# Nanobody substitutions against a ribonuclease P protein

An arginine in a loop, met by several acidic side chains of the starting nanobody, marks this site on the ribonuclease P protein component from a Clostridiales bacterium. All structures here are models, so every effect on binding is a prediction.

Target sequence: MRWPFLSSNPFHQTLSGGKWLDKKHRLRKNRDFQYTYKKGRSLGHPLLVIVFRKTRRPETRVGFSINRKFGKAVERNRIKRQLRAITGSRIRQIKQGFDIIFVVRRKAKEASYQDLDIAVYHLLKRGRLLGGREE

Starting nanobody: QVQLVESGGGLVQAGGSLRLSCAASGFTDDEDPMAWFRRAPGKEREFVAYIWELLGTTEYTDSVKGRFTISRDHAKNTVSLQMNSLRPEDTAVYYCAKRDIDSPGNTVYWGQGTRVTVSA

This is the structural model for those sequences.
Amino acid sequence: MRWPFLSSNPFHQTLSGGKWLDKKHRLRKNRDFQYTYKKGRSLGHPLLVIVFRKTRRPETRVGFSINRKFGKAVERNRIKRQLRAITGSRIRQIKQGFDIIFVVRRKAKEASYQDLDIAVYHLLKRGRLLGGREE
Amino acid sequence: QVQLVESGGGLVQAGGSLRLSCAASGFTDDEDPMAWFRRAPGKEREFVAYIWELLGTTEYTDSVKGRFTISRDHAKNTVSLQMNSLRPEDTAVYYCAKRDIDSPGNTVYWGQGTRVTVSA
């Protein structure tokens, strides 16, 4: 059972009523994206690129970038929703105090939700962005 | 086999313009960042400009801002550097570079270089 918290409520309500990524965890302003691209580290995966930097904010903020060349608006919105759900479910496992951008690559068009989830996890791990409970 | 081949170098008077091109072949995709570097006589190779269209970013070293423009042509799989208002200090061998974001060490591939000479 991959998504036990998704009982009878499919994705329709998660965009308006669900709580998968609080506003304090959303990177939204273009200038913050551009600053992160300029100052951050990047790591590649066949499906995604992660770009991240340490900040002085207490919360980690996550943003998503999908090129218009990726596909039609419906395809871009679908993958963005999937990535928001993935990162929302993992936000408590992510180290706080970072700005993080996931940039969607062309191959992600063919990726399943599980493929994207694995990619996010591997990138977070390689970036040392997982908040360890290894105390 | 991956290859980067620069072209468009030459001799030009100060104030003139040149357009460099870099043809990329043997790469499986066009989502990696590409850059221009240069090496002036007796100096170390230095960064000039980069473009990473996946991120929608370009960057320039301060000395070329407003004079040089980097661009990408996906149909021809080329990256170009338009160099305007050239100065004698722009004299160098110009190298195309591509960073493989998928490799563990972010391997950088280099071209052979194209010579630009700007006469006073």

Numbering is sequential along each chain, with no antibody scheme. That arginine is target Arg105, which initially pairs with binder Asp29 and Glu31 in CDR1 and Asp102 in CDR3. The binder's CDR2 rests against target Tyr37, Ser42, Val49 and Val103.

## 1. Asp102 to Glu

What does lengthening this acidic CDR3 side chain do? The variant is predicted to bind more tightly and becomes the running best. Glutamate keeps the salt bridge to target Arg105 and adds packing against His45 and Pro46, probably through its longer reach.

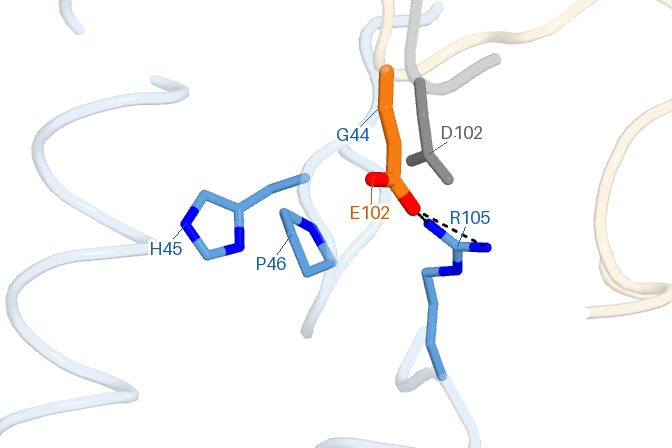
Asp102 to Glu, with the old side chain gray, the new one orange, and target Gly44, His45, Pro46 and Arg105 blue. The close-ups each come from a single predicted structure, whose polar contacts are dashed; the discussion ignores those that don't recur across predictions.

## 2. Ile101 to Leu

Does moving a branch in the neighboring CDR3 residue matter? The substitution is computed to be unfavorable. Isoleucine lies against target Gly44, whereas leucine touches Ser42 and Val49 and makes backbone hydrogen bonds to Gly44 and Arg126. Binder Leu55 loses target Val51, but polar contacts appear elsewhere, leaving no clear explanation.

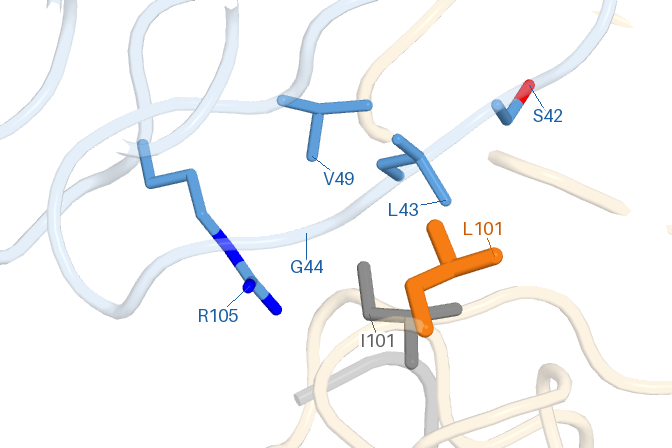
Ile101 to Leu beside target Ser42, Gly44 and Val49.

## 3. Trp52 to Leu

Can leucine stand in for this CDR2 tryptophan? The variant is predicted to bind far more weakly. Tryptophan covers target strand residues Ser42 and Val49, and with leucine no reliable pose emerges. The broad ring may provide essential surface.

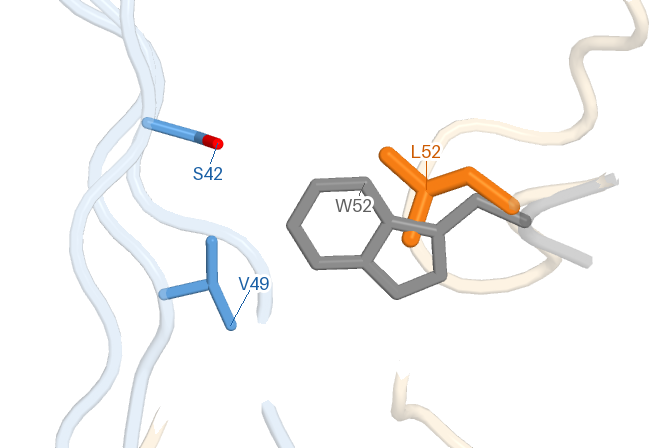
Trp52 to Leu, overlaid on the earlier pose, with target Ser42 and Val49.

## 4. Glu102 to Trp

How does a large aromatic fare at this CDR3 position? It is predicted to destabilize the complex greatly. Tryptophan keeps contact with target His45 and Pro46 and adds Gly44, but forfeits the salt bridge to Arg105. Although binder Asp32 picks up that arginine, charge at position 102 seems worth more than bulk.

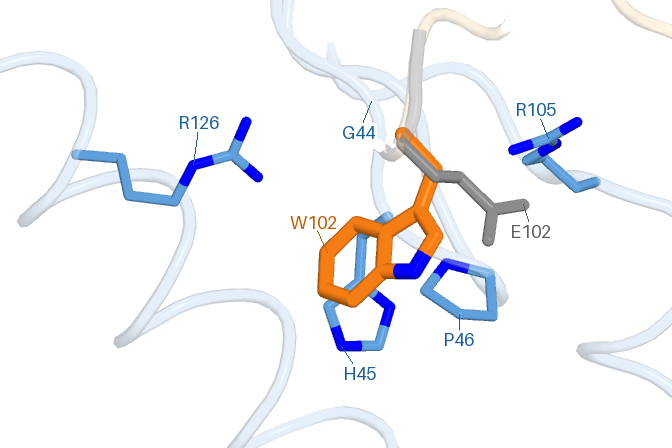
Glu102 to Trp near target Gly44, His45, Pro46 and Arg105.

## 5. Leu54 to Tyr

What follows when this CDR2 leucine becomes tyrosine? The substitution is computed to be strongly unfavorable. Leucine nestles against target strand residues Val49 and Val103, while the variant cannot be placed with confidence. The ring may be too large.

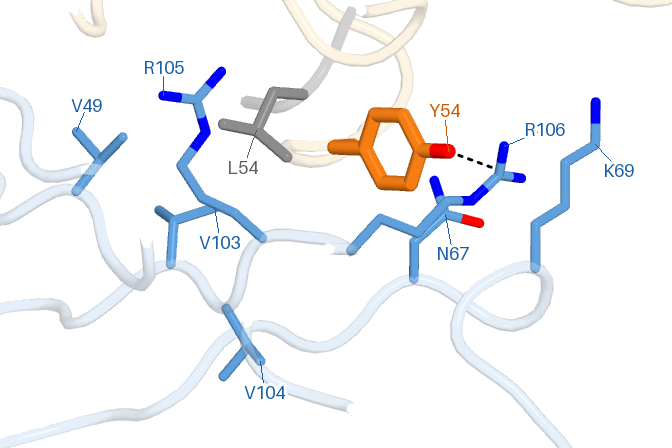
Leu54 to Tyr among target Val49, Asn67, Val103 and Arg105.

## 6. Leu54 to Lys

Would flexible lysine suit the same spot? The variant is predicted to bind much more weakly. No dependable arrangement replaces leucine's contacts with target Val49 and Val103, plausibly because a positive charge suits neither the valines nor the nearby arginines.

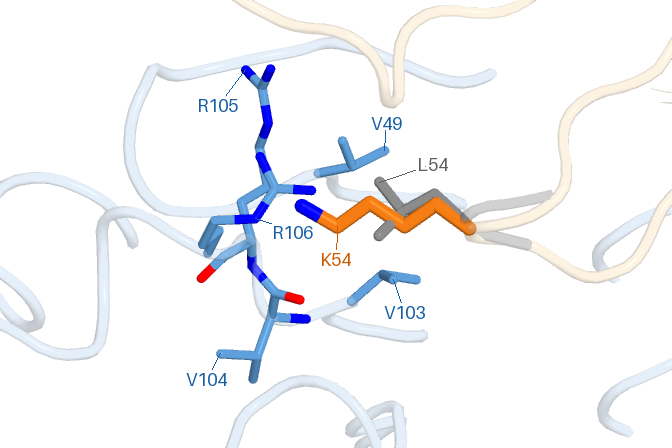
Leu54 to Lys, overlaid on the earlier pose, with target Val49, Val103, Arg105 and Arg106.

## 7. Glu31 to Tyr

What happens when this CDR1 acid becomes aromatic? The substitution is predicted to destabilize the complex severely. Glutamate lies along target Arg105, pairs with its charge and hydrogen bonds to the Arg106 backbone. With tyrosine the pose is uncertain, suggesting that these interactions help anchor the loop.

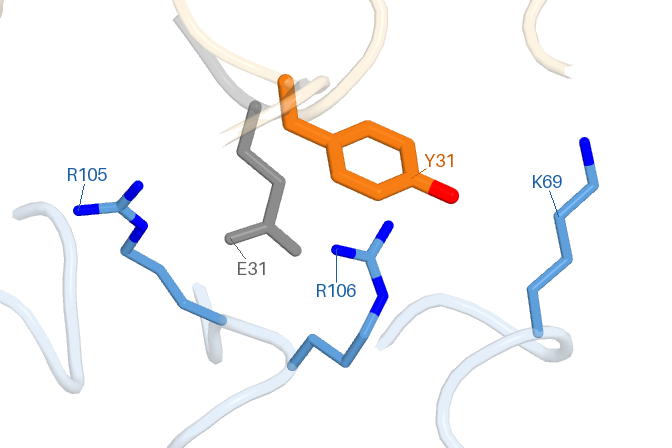
Glu31 to Tyr, overlaid on the earlier pose, with target Lys69, Arg105 and Arg106.

## 8. Trp52 to Phe

How does a smaller aromatic compare in CDR2? The variant is predicted to bind more weakly. The binder shifts: phenylalanine meets target Phe5 instead of Ser42 and Val49, and the backbone of binder Leu54 hydrogen bonds to target His12. Aromatic character alone apparently cannot hold the original placement.

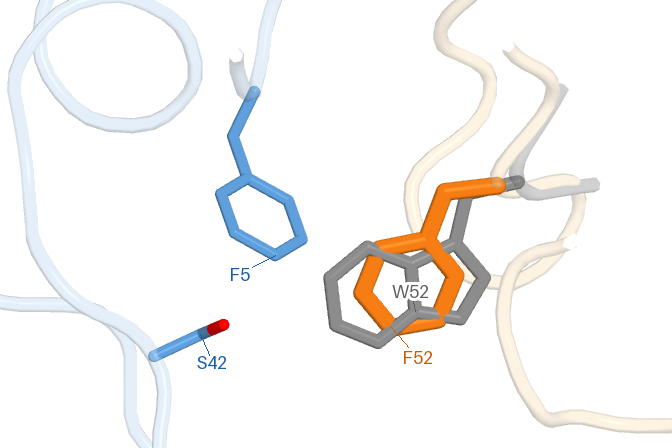
Trp52 to Phe near target Phe5 and Ser42, with the old binder overlaid on the new pose.

## 9. Trp52 to Ser

What about a small polar residue there? Serine is computed to be highly unfavorable. The model finds no convincing pose, consistent with serine being too small to cover target Ser42 and Val49 as tryptophan does.

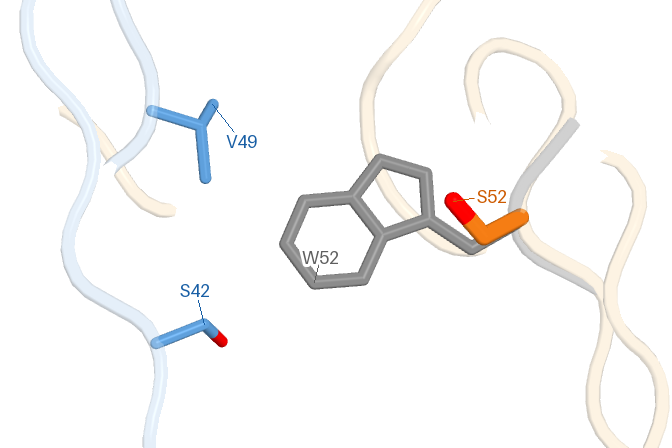
Trp52 to Ser, overlaid on the earlier pose, with target Ser42 and Val49.

## 10. Glu31 to Ser

Can a hydroxyl replace this CDR1 carboxylate? The substitution is predicted to destabilize the complex. Serine hydrogen bonds to target Arg105 but gives up the salt bridge, the packing and the bond to the Arg106 backbone. As the binder moves, its Asp32 pairs with target Arg105 and its Asp30 loses target Arg106.

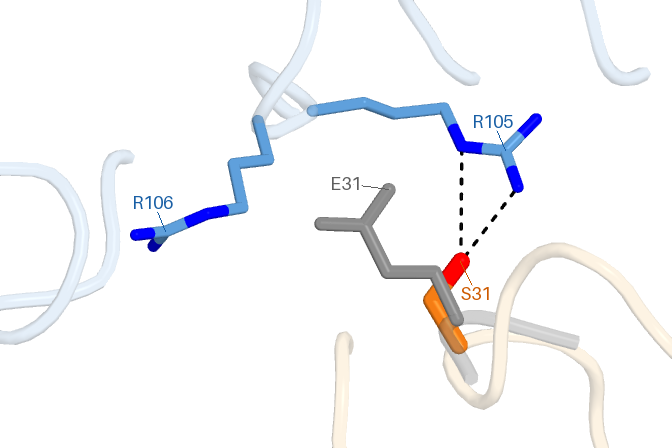
Glu31 to Ser beside target Arg105 and Arg106.

## 11. Glu59 to Trp

What does extra bulk do at this CDR2 position? Predicted binding is about unchanged, and the running best keeps Glu59. Glutamate only grazes target helix residue Lys38, while tryptophan rests against it. The pose shifts and binder Leu55 loses target Val51, perhaps cancelling the gain.

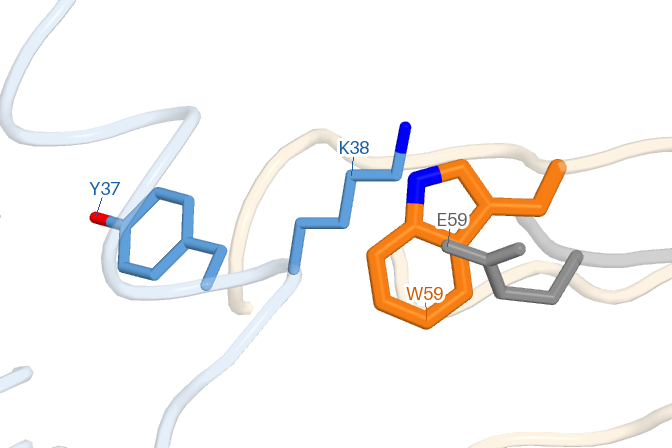
Glu59 to Trp beside target Tyr37 and Lys38.

## 12. Glu31 to Gln

What if this CDR1 residue keeps its shape but loses its charge? The variant is predicted to bind more weakly. In a shifted pose, glutamine contacts target Arg105 and Arg106 and retains the hydrogen bond to the latter's backbone. The missing salt bridge is the likely cost, even though binder Asp32 gains one to target Arg105.

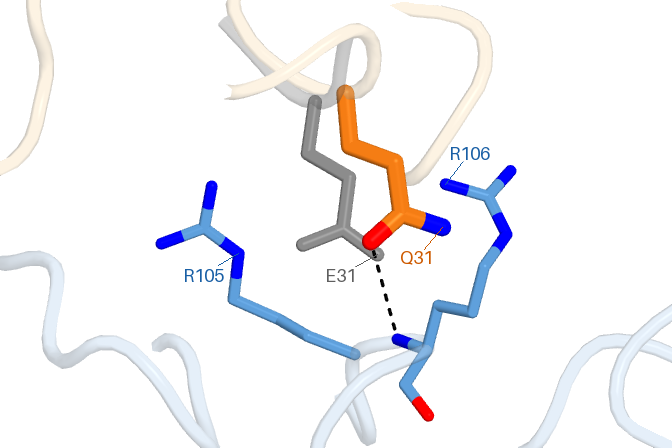
Glu31 to Gln near target Arg105 and Arg106, with the old binder overlaid on the new pose.

## 13. Leu55 to Met

How does an unbranched hydrophobic residue perform here in CDR2? Methionine is computed to be unfavorable. Like leucine, it touches target Tyr37, Val51 and Val103. The binder repositions, bringing its Glu53 backbone to target Asn67 and its Leu54 to target Arg105. These contacts do not explain the decline.

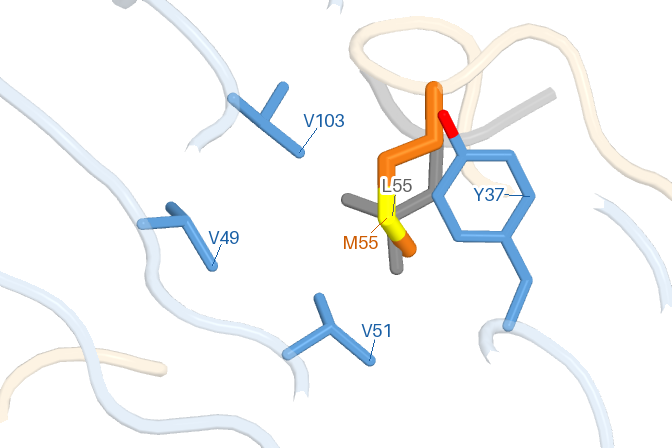
Leu55 to Met among target Tyr37, Val49, Val51 and Val103.

## 14. Leu54 to Ile

Are leucine and its isomer interchangeable at this CDR2 position? The variant is predicted to bind far more weakly. Isoleucine keeps target Val103 but trades Val49 for Arg105. Together with the tyrosine and lysine results, this suggests that leucine's exact shape matters.

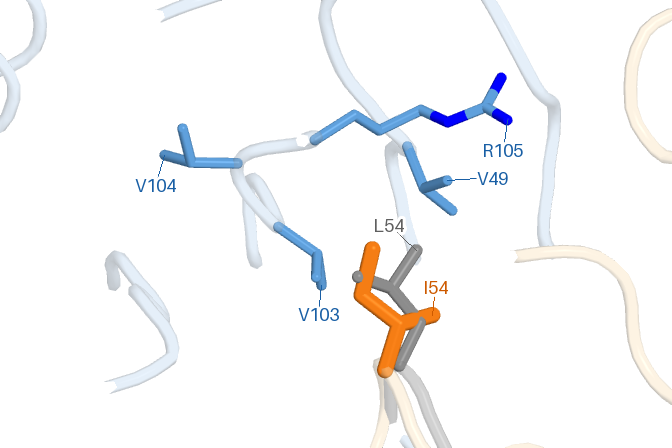
Leu54 to Ile near target Val49, Val103 and Arg105.

## 15. Leu55 to Val

What does shortening the adjacent leucine do? The substitution is computed to be roughly neutral, and Leu55 stays. Valine holds target Tyr37 and Val103 but loses Val51. Neighbors may compensate: binder Trp52 trades target Ser42 for Val51, and the backbone of binder Leu54 hydrogen bonds to target Asn67.

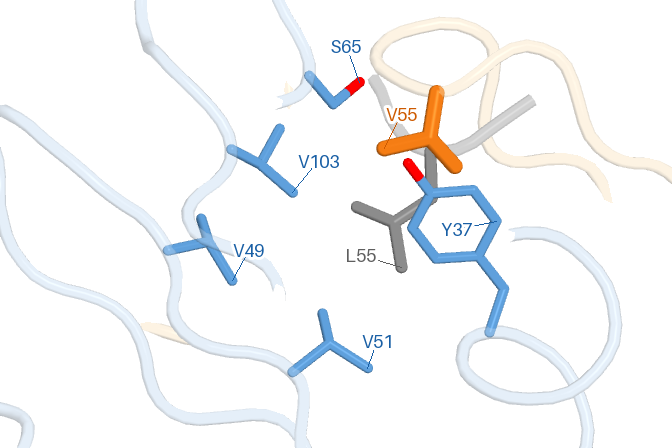
Leu55 to Val among target Tyr37, Val51 and Val103.

## 16. Glu31 to Trp

Could tryptophan serve beside the target's arginines? It is predicted to destabilize the complex greatly. Glutamate's links to target Arg105 and Arg106 give way to an unreliable pose. Aromatic rings can stack on arginine, but neither ring tried at this CDR1 position appears to replace the acid.

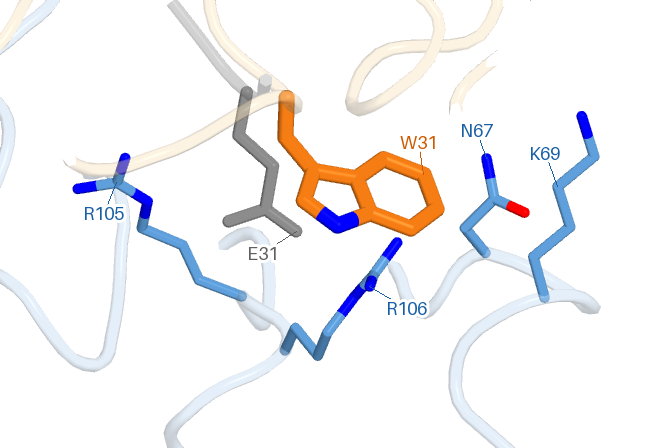
Glu31 to Trp near target Asn67, Lys69, Arg105 and Arg106.

## 17. Leu55 to Asp

How does another acid fare in CDR2? The substitution is computed to be very unfavorable. Leucine sits against target Tyr37, Val51 and Val103, whereas the variant has no trustworthy placement. Burying a charge on that hydrophobic patch is probably costly.

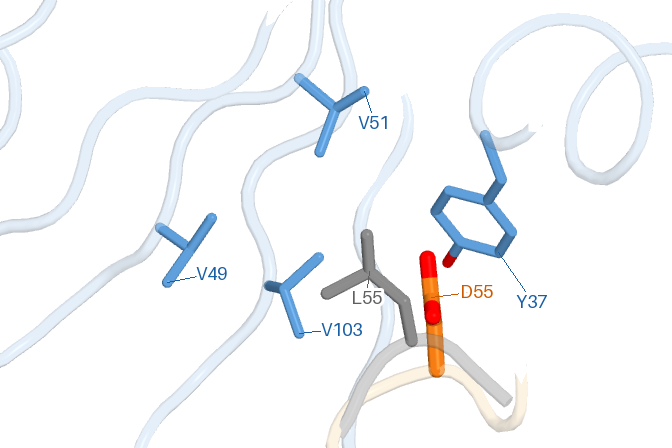
Leu55 to Asp, overlaid on the earlier pose, with target Tyr37, Val51 and Val103.

## 18. Ile101 to Asp

How does another acid fare in CDR3? The variant is predicted to bind far more tightly and becomes the running best. Aspartate stays against target Gly44 and adds a backbone-to-backbone hydrogen bond with His45.

Elsewhere, binder Asp32 pairs with target Arg105, binder Arg99 bonds to the target Ser42 backbone, and binder Glu102 reaches target Lys107. Binder Glu31 loses its salt bridge, and binder Leu55 loses target Val51. Aspartate makes no salt bridge itself, so it may help by seating the loop better and complementing the generally positive surface.

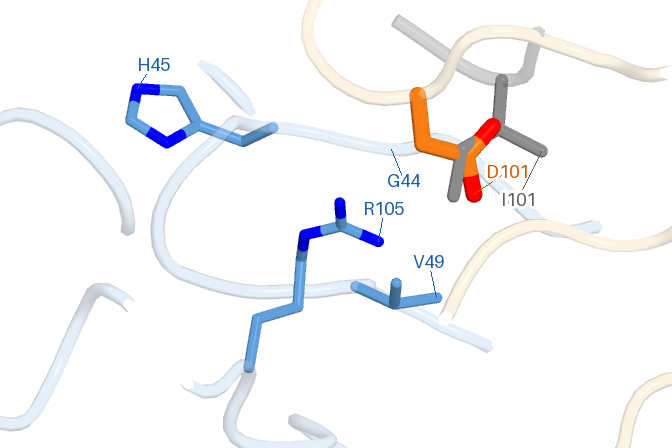
Ile101 to Asp near target Gly44, His45, Val49 and Arg105.

## The resulting design

The overall best combines Asp102 to Glu with Ile101 to Asp. It has a confidently modeled interface and is predicted to bind far more tightly than the start.

Final nanobody: QVQLVESGGGLVQAGGSLRLSCAASGFTDDEDPMAWFRRAPGKEREFVAYIWELLGTTEYTDSVKGRFTISRDHAKNTVSLQMNSLRPEDTAVYYCAKRDDESPGNTVYWGQGTRVTVSA

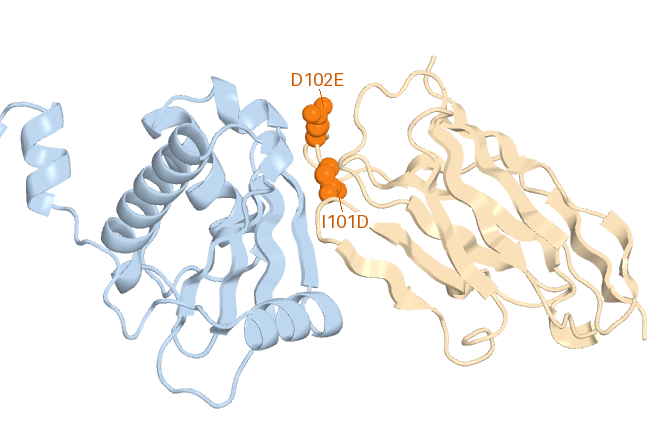
The final complex, with the target pale blue, the binder pale orange, and binder Asp101 and Glu102 as orange spheres.

## What this target wants

The predictions favor acids facing target Arg105, Arg106 and Lys107, supplied by binder Asp29, Asp30, Glu31, Asp32 and Glu102. Glutamate beats every alternative tried at positions 31 and 102, although Glu31 ends without a salt bridge. Along target Ser42 to His45, the favored design makes hydrogen bonds to the backbone through binder Arg99, Asp101 and Asn106.

Against target Tyr37, Val49 and Val103, the predictions favor closely fitted hydrophobic residues: tryptophan at binder position 52, leucine at 54, and leucine or valine at 55. They argue against shrinking Trp52, reshaping Leu54, placing charge on this patch, or exchanging the acids at 31 and 102 for aromatic bulk.